A lone tryptophan, the bulkiest of amino acids, sits among helices and charged side chains at the site on our target, a sugar phosphate isomerase from Actinomycetes. Every structure and binding verdict here is a prediction from a modeled interface, and none is measured.

Target: MIPTIRPHLTGDGVNWLDAAIDKIHADAGTIFAIFPAAGRRCGRGPLDDGWTVDQVVRVALLLELPLDGEPLGTLLFDLYAHGDAGERLAVLASLAAFDDAGRLGDAGLPIVRDALRTSDTRLISAAMGRYGAARLPADAYRQAVLKCVFTGVPLAAVAGLDTRADRELARMMADFAKEREAAGRVVPPDIWPILTSHPDLLAGLSSDPKGAS

Starting binder, 75 residues: MDRSSFREFLERLLAELTELLPEAAGGDDDSDDVIDYIEELFFKLMPAVASPDSNSARVRRKVYKIARKIEREDR

Folding the sequences together gives this model.
């Protein structure tokens, strides 16, 4: 849940935010001048559940864009692709809220796919939030979960596993574990809950999970 | 505004911002006034960059890059 932001701002921060929203409503393109200033104008401090003030302010600004569908997706991609890390993370964090409002559909998938092509674990983790989990096709979702394991993104941070972790994903995880063991490398512990739901796939693995398998 | 007039406007705007950047990097009360002026210049530019065509996209990227540079130097 995206936190309500105005109670956490100074009066100057609220005034800036309100004026910025008015400008965005009048002309969506003004966001390109407004979006970078969120931290300076409104603060950068921590909020609940791992959010920061500037992240929530940036998401609030995005949600005020007077666009839907492909025009919205194109503008979001421009902000993401040419933004710094904080701006890119805020765009990724906004995708689920847009989709919940029926404003986005698949138009955010280019952003998710680009983030999944990076080596930045913060971007990979954000890409596997509720939007990516809802919209990625099955094969892409499985490959993205495997990438999270490869890169060290905890599977606890990956949305949708309780409904989308299927037998084919479990088979891919078992193959990954076998390759790691054959190479003499540690098997990441995050995979074991997926595999224990398919105990026939544990056959042939030489290392047992500690006390759980 | 046609493409050559718009490009000339952008070049003048960029030259003006380049003259202002050393003062913005100063980090004092005068820096805040310069930052506010640069923001006003961006908002004068925004109607010209609202179009979805490729020239407008390139201008939006430049505006965004300048806005991020100002925020980085204001740290």
């Amino acid at each position: 849940m995206i936190p309500t932001i105005r109670p956490h701002l100074t009066g100057d921060g609220v005034n800036w935010l309100d004026a910025a929203i008015d400008k965005i409503h009048a002309d969506a393109g003004t966001i390109f001048a407004i979006f970078p200033a969120a931290g300076r104008r409104c603060g950068r401090g921590p909020l609940d559940d791992g959010w920061t003030v500037d992240q929530v302010v940036r998401v609030a600004l995005l949600l005020e864009l007077p666009l839907d569908g492909e025009p919205l997706g194109t503008l979001l991609f421009d902000l993401y692709a040419h933004g710094d890390a904080g701006e890119r993370l805020a765009v990724l964090a906004s995708l689920a809220a847009f989709d919940d409002a029926g404003r986005l559909g698949d138009a955010g998938l280019p952003i998710v796919r680009d983030a999944l092509r990076t080596s930045d674990t913060r971007l990979i983790s954000a890409a596997m939030g509720r939007y990516g989990a809802a919209r990625l096709p099955a094969d892409a979702y499985r490959q993205a979960v495997l990438k999270c394991v490869f890169t060290g993104v905890p599977l606890a941070a990956v949305a949708g596993l309780d409904t989308r972790a299927d037998r084919e994903l479990a088979r891919m995880m078992a193959d990954f574990a076998k390759e790691r063991e054959a190479a003499g490398r540690v098997v990441p512990p995050d995979i074991w809950p997926i595999l224990t739901s398919h105990p026939d796939l544990l056959a042939g693995l030489s290392s047992d999970p500690k006390g759980a398998s | 505004m046609d493409r050559s007039s718009f490009r000339e406007f952008l070049e003048r705007l960029l030259a003006e911002l380049t003259e202002l950047l050393p003062e913005a990097a100063g980090g004092d009360d005068d820096s805040d006034d310069v930052i506010d002026y640069i923001e006003e210049l961006f908002f004068k530019l925004m109607p010209a960059v609202a179009s979805p065509d490729s020239n407008s996209a390139r201008v939006r990227r430049k505006v965004y890059k300048i806005a991020r540079k100002i925020e980085r130097e204001d740290r």

Each mutant changes the binder and is compared with the reference, the best design so far. The first reference is the starting binder, which has no reliable placement on the target.

## Mutant 1

Do D36→E and Y64→F favor or disfavor binding?

Result: They are predicted to disfavor it. An acid in helix 2 lengthens, and a ring in helix 3 loses its hydroxyl. Neither design docks convincingly, so contacts cannot say why.

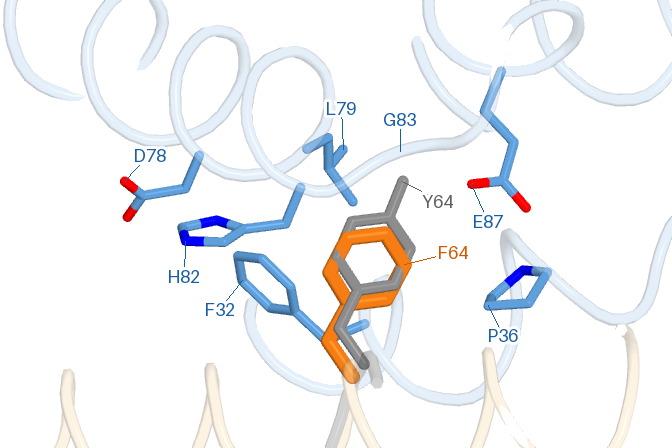
Y64→F near target F32, L79 and H82, with the old side chain gray, the new one orange and target residues blue. Dashes in these pictures mark polar contacts in a single prediction; some don't hold up in repeat predictions, and the text doesn't count them.

## Mutant 2

Suppose F43→E, R60→L, Y64→L and D74→S are introduced. What happens to binding?

Result: It probably weakens. Two aromatic rings go, one from helix 2 and one from helix 3. That may cost packing surface, but the placement remains uncertain.

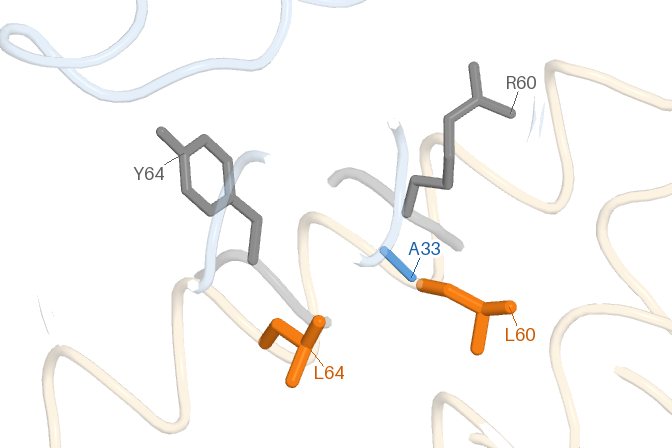
Y64→L and R60→L with target A33, the old binder overlaid on the new pose.

## Mutant 3

Are F43→I and E71→I a gain or a loss?

Result: A predicted loss. Branched hydrocarbons replace a ring in helix 2 and an acid in helix 3, with no dependable contacts to interpret.

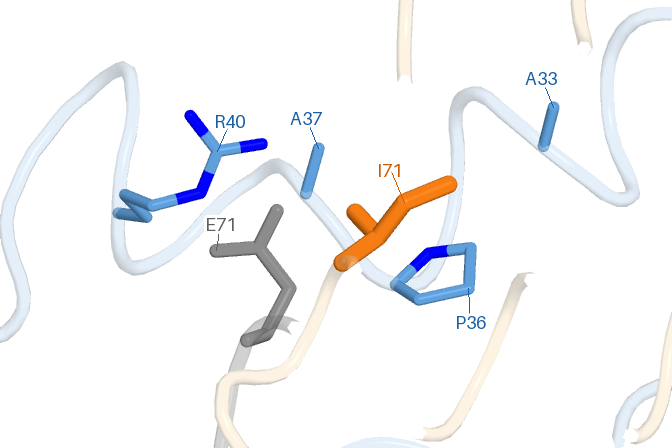
E71→I near target P36, A37 and R40.

## Mutant 4

Do I35→M, F43→M and E71→R rate as positive, negative or null for affinity?

Result: Negative, most likely. Helix 2 gains flexible methionines and position 71 reverses charge. An arginine might suit this arginine-rich site poorly, though no settled pose confirms it.

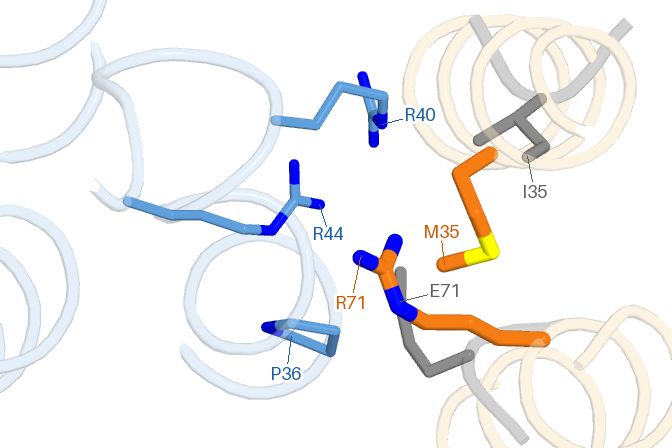
E71→R and I35→M with target P36, R40 and R44, the old binder overlaid on the new pose.

## Mutant 5

Is binding enhanced by M46→Y with A67→P?

Result: No, it is predicted to diminish. Helix 2 gains bulk, while proline, lacking a backbone NH, could kink helix 3. Docking stays unresolved.

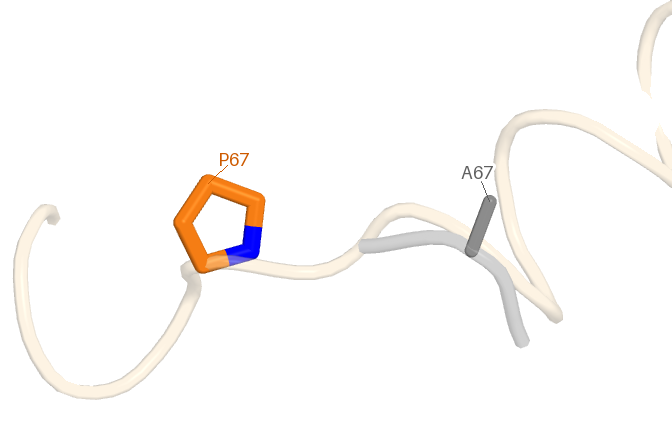
A67→P, the old binder overlaid on the new pose, with no target residue close enough to draw.

## Mutant 6

Can you tell whether A50→G, R60→F and R61→K improve affinity?

Result: Predicted affinity drops. A loop gains flexibility and helix 3 loses a positive charge, but there is no trustworthy interface to explain the drop.

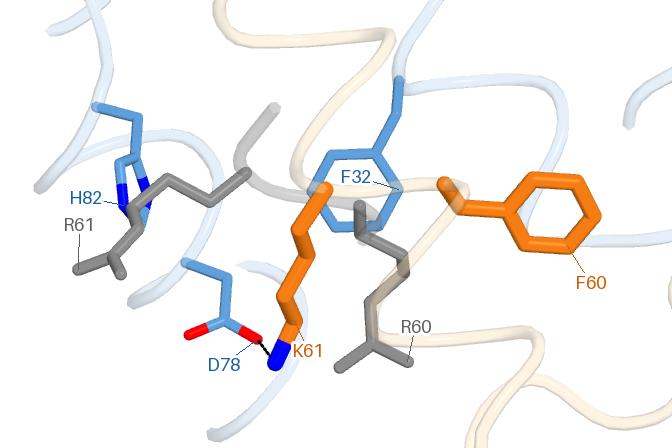
R61→K and R60→F near target F32, D78 and H82.

## Mutant 7

Do A67→K and E71→T favor or disfavor binding?

Result: The model says they disfavor it. Helix 3 becomes more positive, which could be unwelcome near the target's arginines, although the pose is still doubtful.

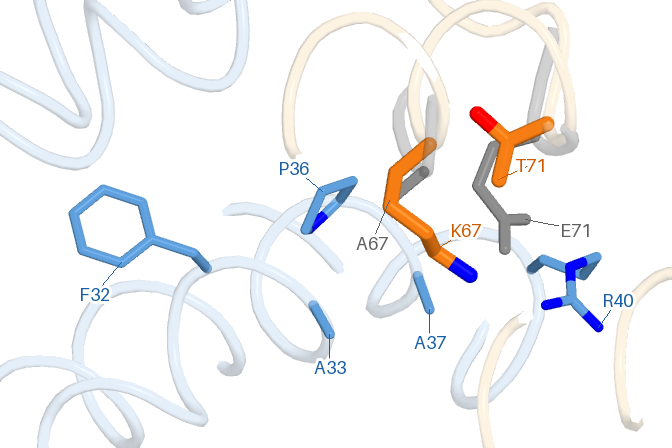
A67→K and E71→T near target A33, P36 and R40.

## Mutant 8

What happens to binding if E39→Y and E71→Y are introduced?

Result: It likely weakens. Acids in helices 2 and 3 become large neutral rings. Losing negative charge may matter, but neither design has a credible placement.

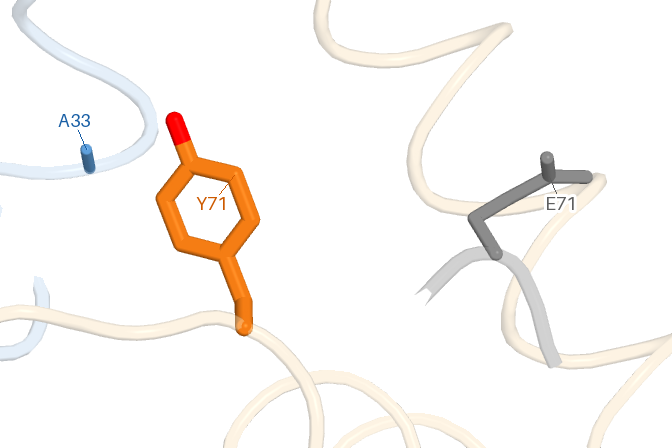
E71→Y with target A33, the old binder overlaid on the new pose.

## Mutant 9

Would M46→A and D74→S be a gain or a loss?

Result: A predicted gain, and the binder now has a credible pose. A46 in helix 2 grazes target D27 and T30, while S74 in helix 3 brushes target R40. Smaller side chains may let the helices settle closer, though neither change is tested alone. This mutant becomes the reference.

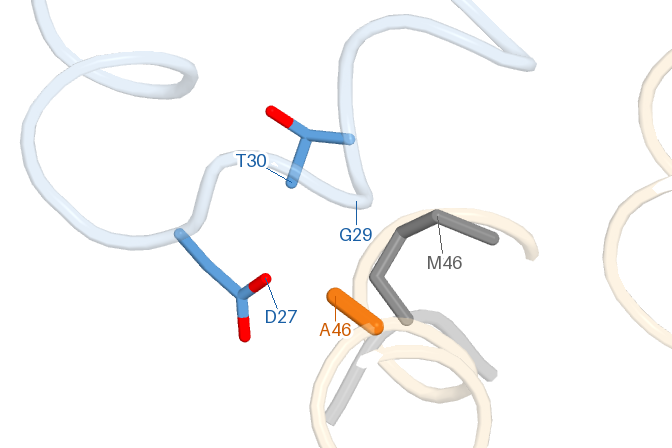
M46→A near target D27, G29 and T30.

## Mutant 10

How do E40→D, F43→Y, R60→L and E71→L rate for affinity?

Result: Strongly negative, most likely, and the pose dissolves. In the reference, binder E40, R60 and E71 form salt bridges with target K23, D78 and R44, respectively. Leucines cannot replace those charges, and aspartate has less reach. Binder F43 rests against target K23, T30, A33 and I34, where an added hydroxyl may fit poorly.

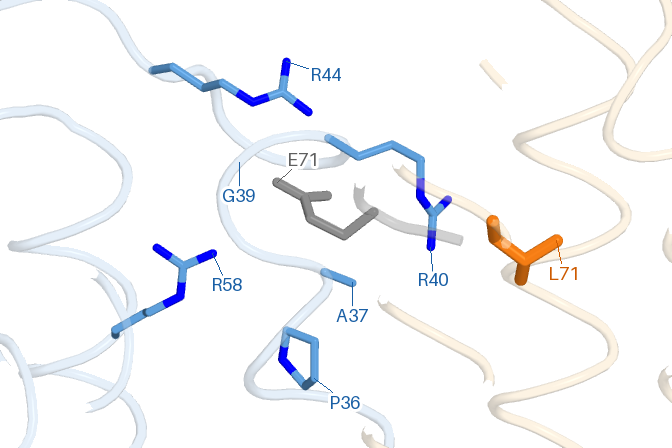
E71→L near target R40, R44 and R58, the mutant overlaid on the earlier pose.

## Mutant 11

Is binding enhanced by R60→F, R68→M, I70→V and R75→H?

Result: No, it is predicted to fall sharply, leaving no reliable pose. In the reference, binder R68 pairs with target E87 and hydrogen-bonds to the backbone of target H82, jobs methionine cannot do. Binder R60 also gives up its charge, while I70 has only a glancing contact to lose. Any relief of repulsion between binder R75 and target R44 seems insufficient.

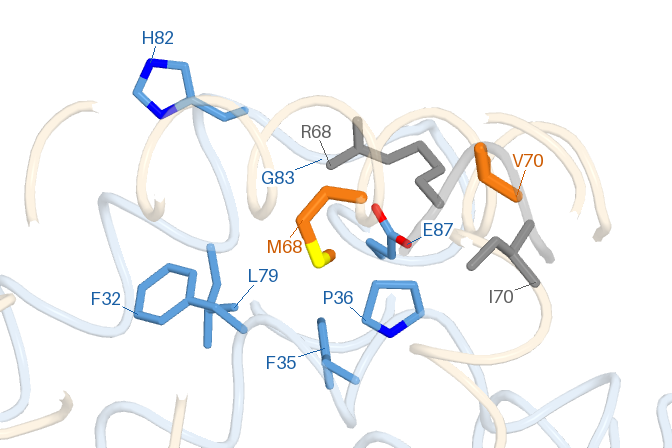
R68→M and I70→V with target H82, G83 and E87, the mutant overlaid on the earlier pose.

## Mutant 12

Would you say R60→Y and R68→E improve affinity?

Result: No, predicted affinity plunges and docking becomes uncertain. Position 68 faces target D84 and E87, so glutamate plausibly turns attraction into repulsion. Position 60 also loses the charge that pairs with target D78, so the blame cannot be separated.

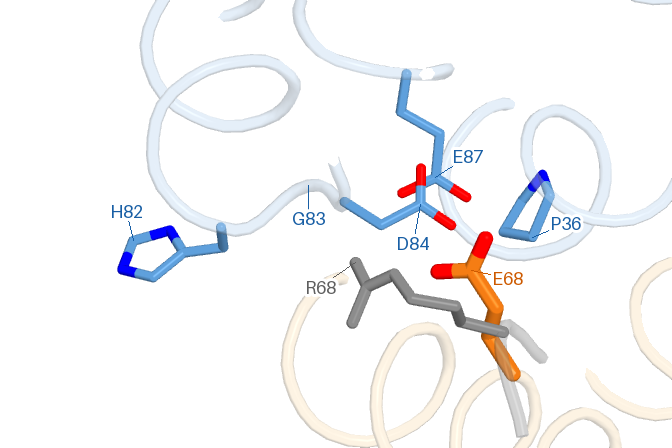
R68→E near target H82, D84 and E87, the mutant overlaid on the earlier pose.

## Mutant 13

Do Y64→E and E71→Q favor or disfavor binding?

Result: They strongly disfavor it in the model, and the placement is lost. In the reference, binder Y64 nestles among target F32, F35, P36, L79 and H82, hydrogen-bonding to the target's L79 backbone and E87. Glutamate would put a charge in this largely nonpolar pocket. Glutamine at 71 keeps the shape but cannot form the salt bridge to target R44.

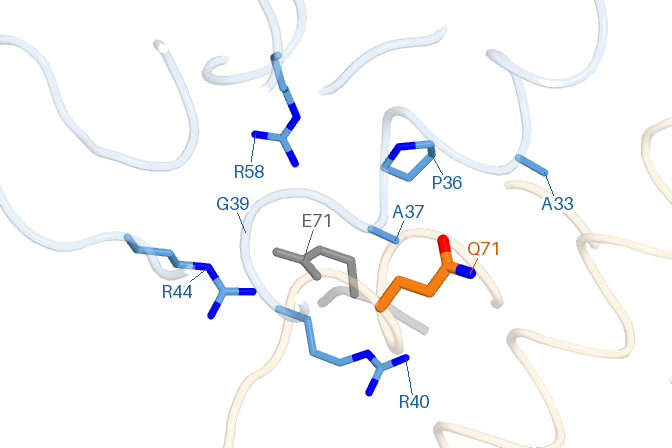
E71→Q near target R40, R44 and R58.

## Mutant 14

Suppose we introduce I35→F, F42→L, F43→I and A67→G. How does binding respond?

Result: It likely improves greatly, making this the reference. Binder F35 lies against target R40, which isoleucine only grazes, and I43 keeps the phenylalanine's partners. Binder L42 and G67 ease away from target A33 and P36.

Elsewhere, binder D36 gains a salt bridge to target R40, and binder E39 a hydrogen bond to the tryptophan, target W16, while helix 3 sheds some packing. The changes may together reseat helix 2.

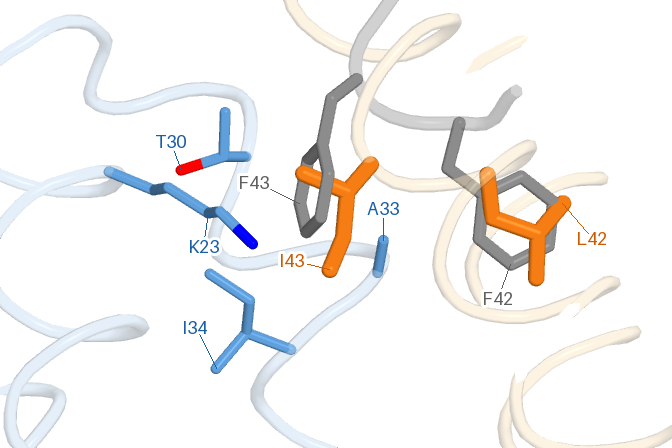
F43→I and F42→L near target K23, T30, A33 and I34.

## Mutant 15

Are P22→D, P47→E and V63→I a gain or a loss?

Result: A computed gain, and all are carried forward. Position 47 in helix 2 trades packing against target D27 for a salt bridge with target K23, a plausible source of the benefit. Binder I63 keeps target A33 but loses F32, and position 22 in helix 1 makes no lasting contact.

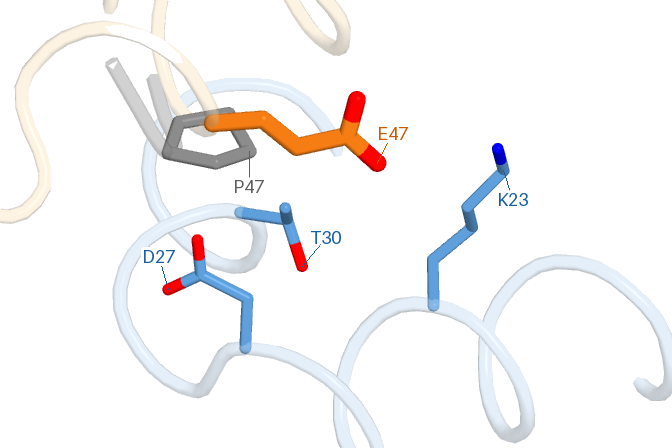
P47→E near target K23, D27 and T30.

## Mutant 16

Are S54→V and R60→Y positive, negative or null for affinity?

Result: Null, most likely, so the reference stays. By now binder R60 only leans on target F32, with no salt bridge to lose. Tyrosine covers target G29 as well, without a net benefit in this pairing. Position 54 has no lasting target contact.

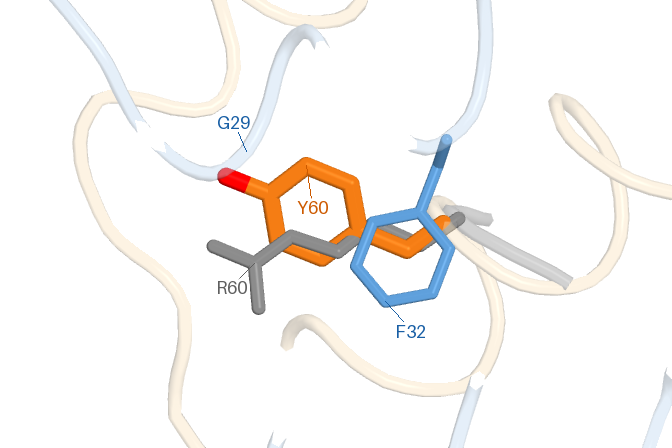
R60→Y near target G29 and F32.

## Mutant 17

Is binding enhanced by R7→I with R60→Y?

Result: Yes, it is predicted to be enhanced, and both changes are kept. Binder Y60 again covers target G29 and F32. Binder R68 switches its salt bridge from target E87 to D84, and binder Y64 loses its hydrogen bond to E87. Position 7 in helix 1 makes no lasting contact, so the interface does not readily explain why this pairing outdoes the previous one.

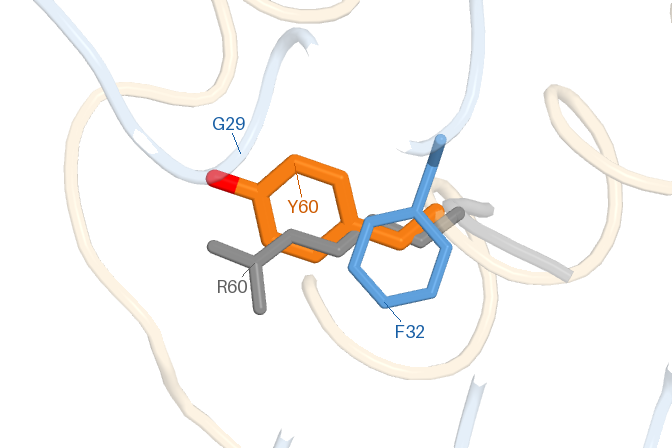
R60→Y beside target G29 and F32.

## What the target wants

Mutant 17 is the best design overall, with a confident modeled interface and predicted binding far better than at the start.

Final binder: MDRSSFIEFLERLLAELTELLDEAAGGDDDSDDVFDYIEELLIKLAEAVASPDSNSARVYRKIYKIGRKIERESR

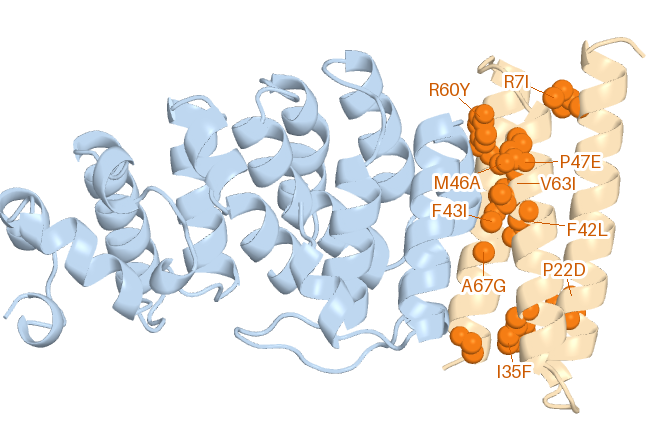
The final complex, target pale blue and binder pale orange, with side chains that differ from the start as orange spheres.

The predictions favor an interface carried by helices 2 and 3, though grouped changes leave individual contributions uncertain.

At the center, they favor binder Y64 in the pocket around target F32, F35, P36 and L79, with binder Y60 and I63 also covering F32. Hydrophobic binder I43 suits target A33 and I34, and binder F35 lies along target R40. Small side chains at binder positions 46, 67 and 74 appear to leave room for close approach.

Around this core, they favor complementary charges. Binder D36 and E39 meet target R40 and R41, binder E47 meets target K23, and binder E71 meets target R44 and R58. Binder R68 and R72 pair with target D84.

The predictions argue against an acid at binder position 64 or 68, removing the positive charge at 68, and proline within helix 3. Above all, keep binder E71: every mutant that replaces it is predicted to bind worse.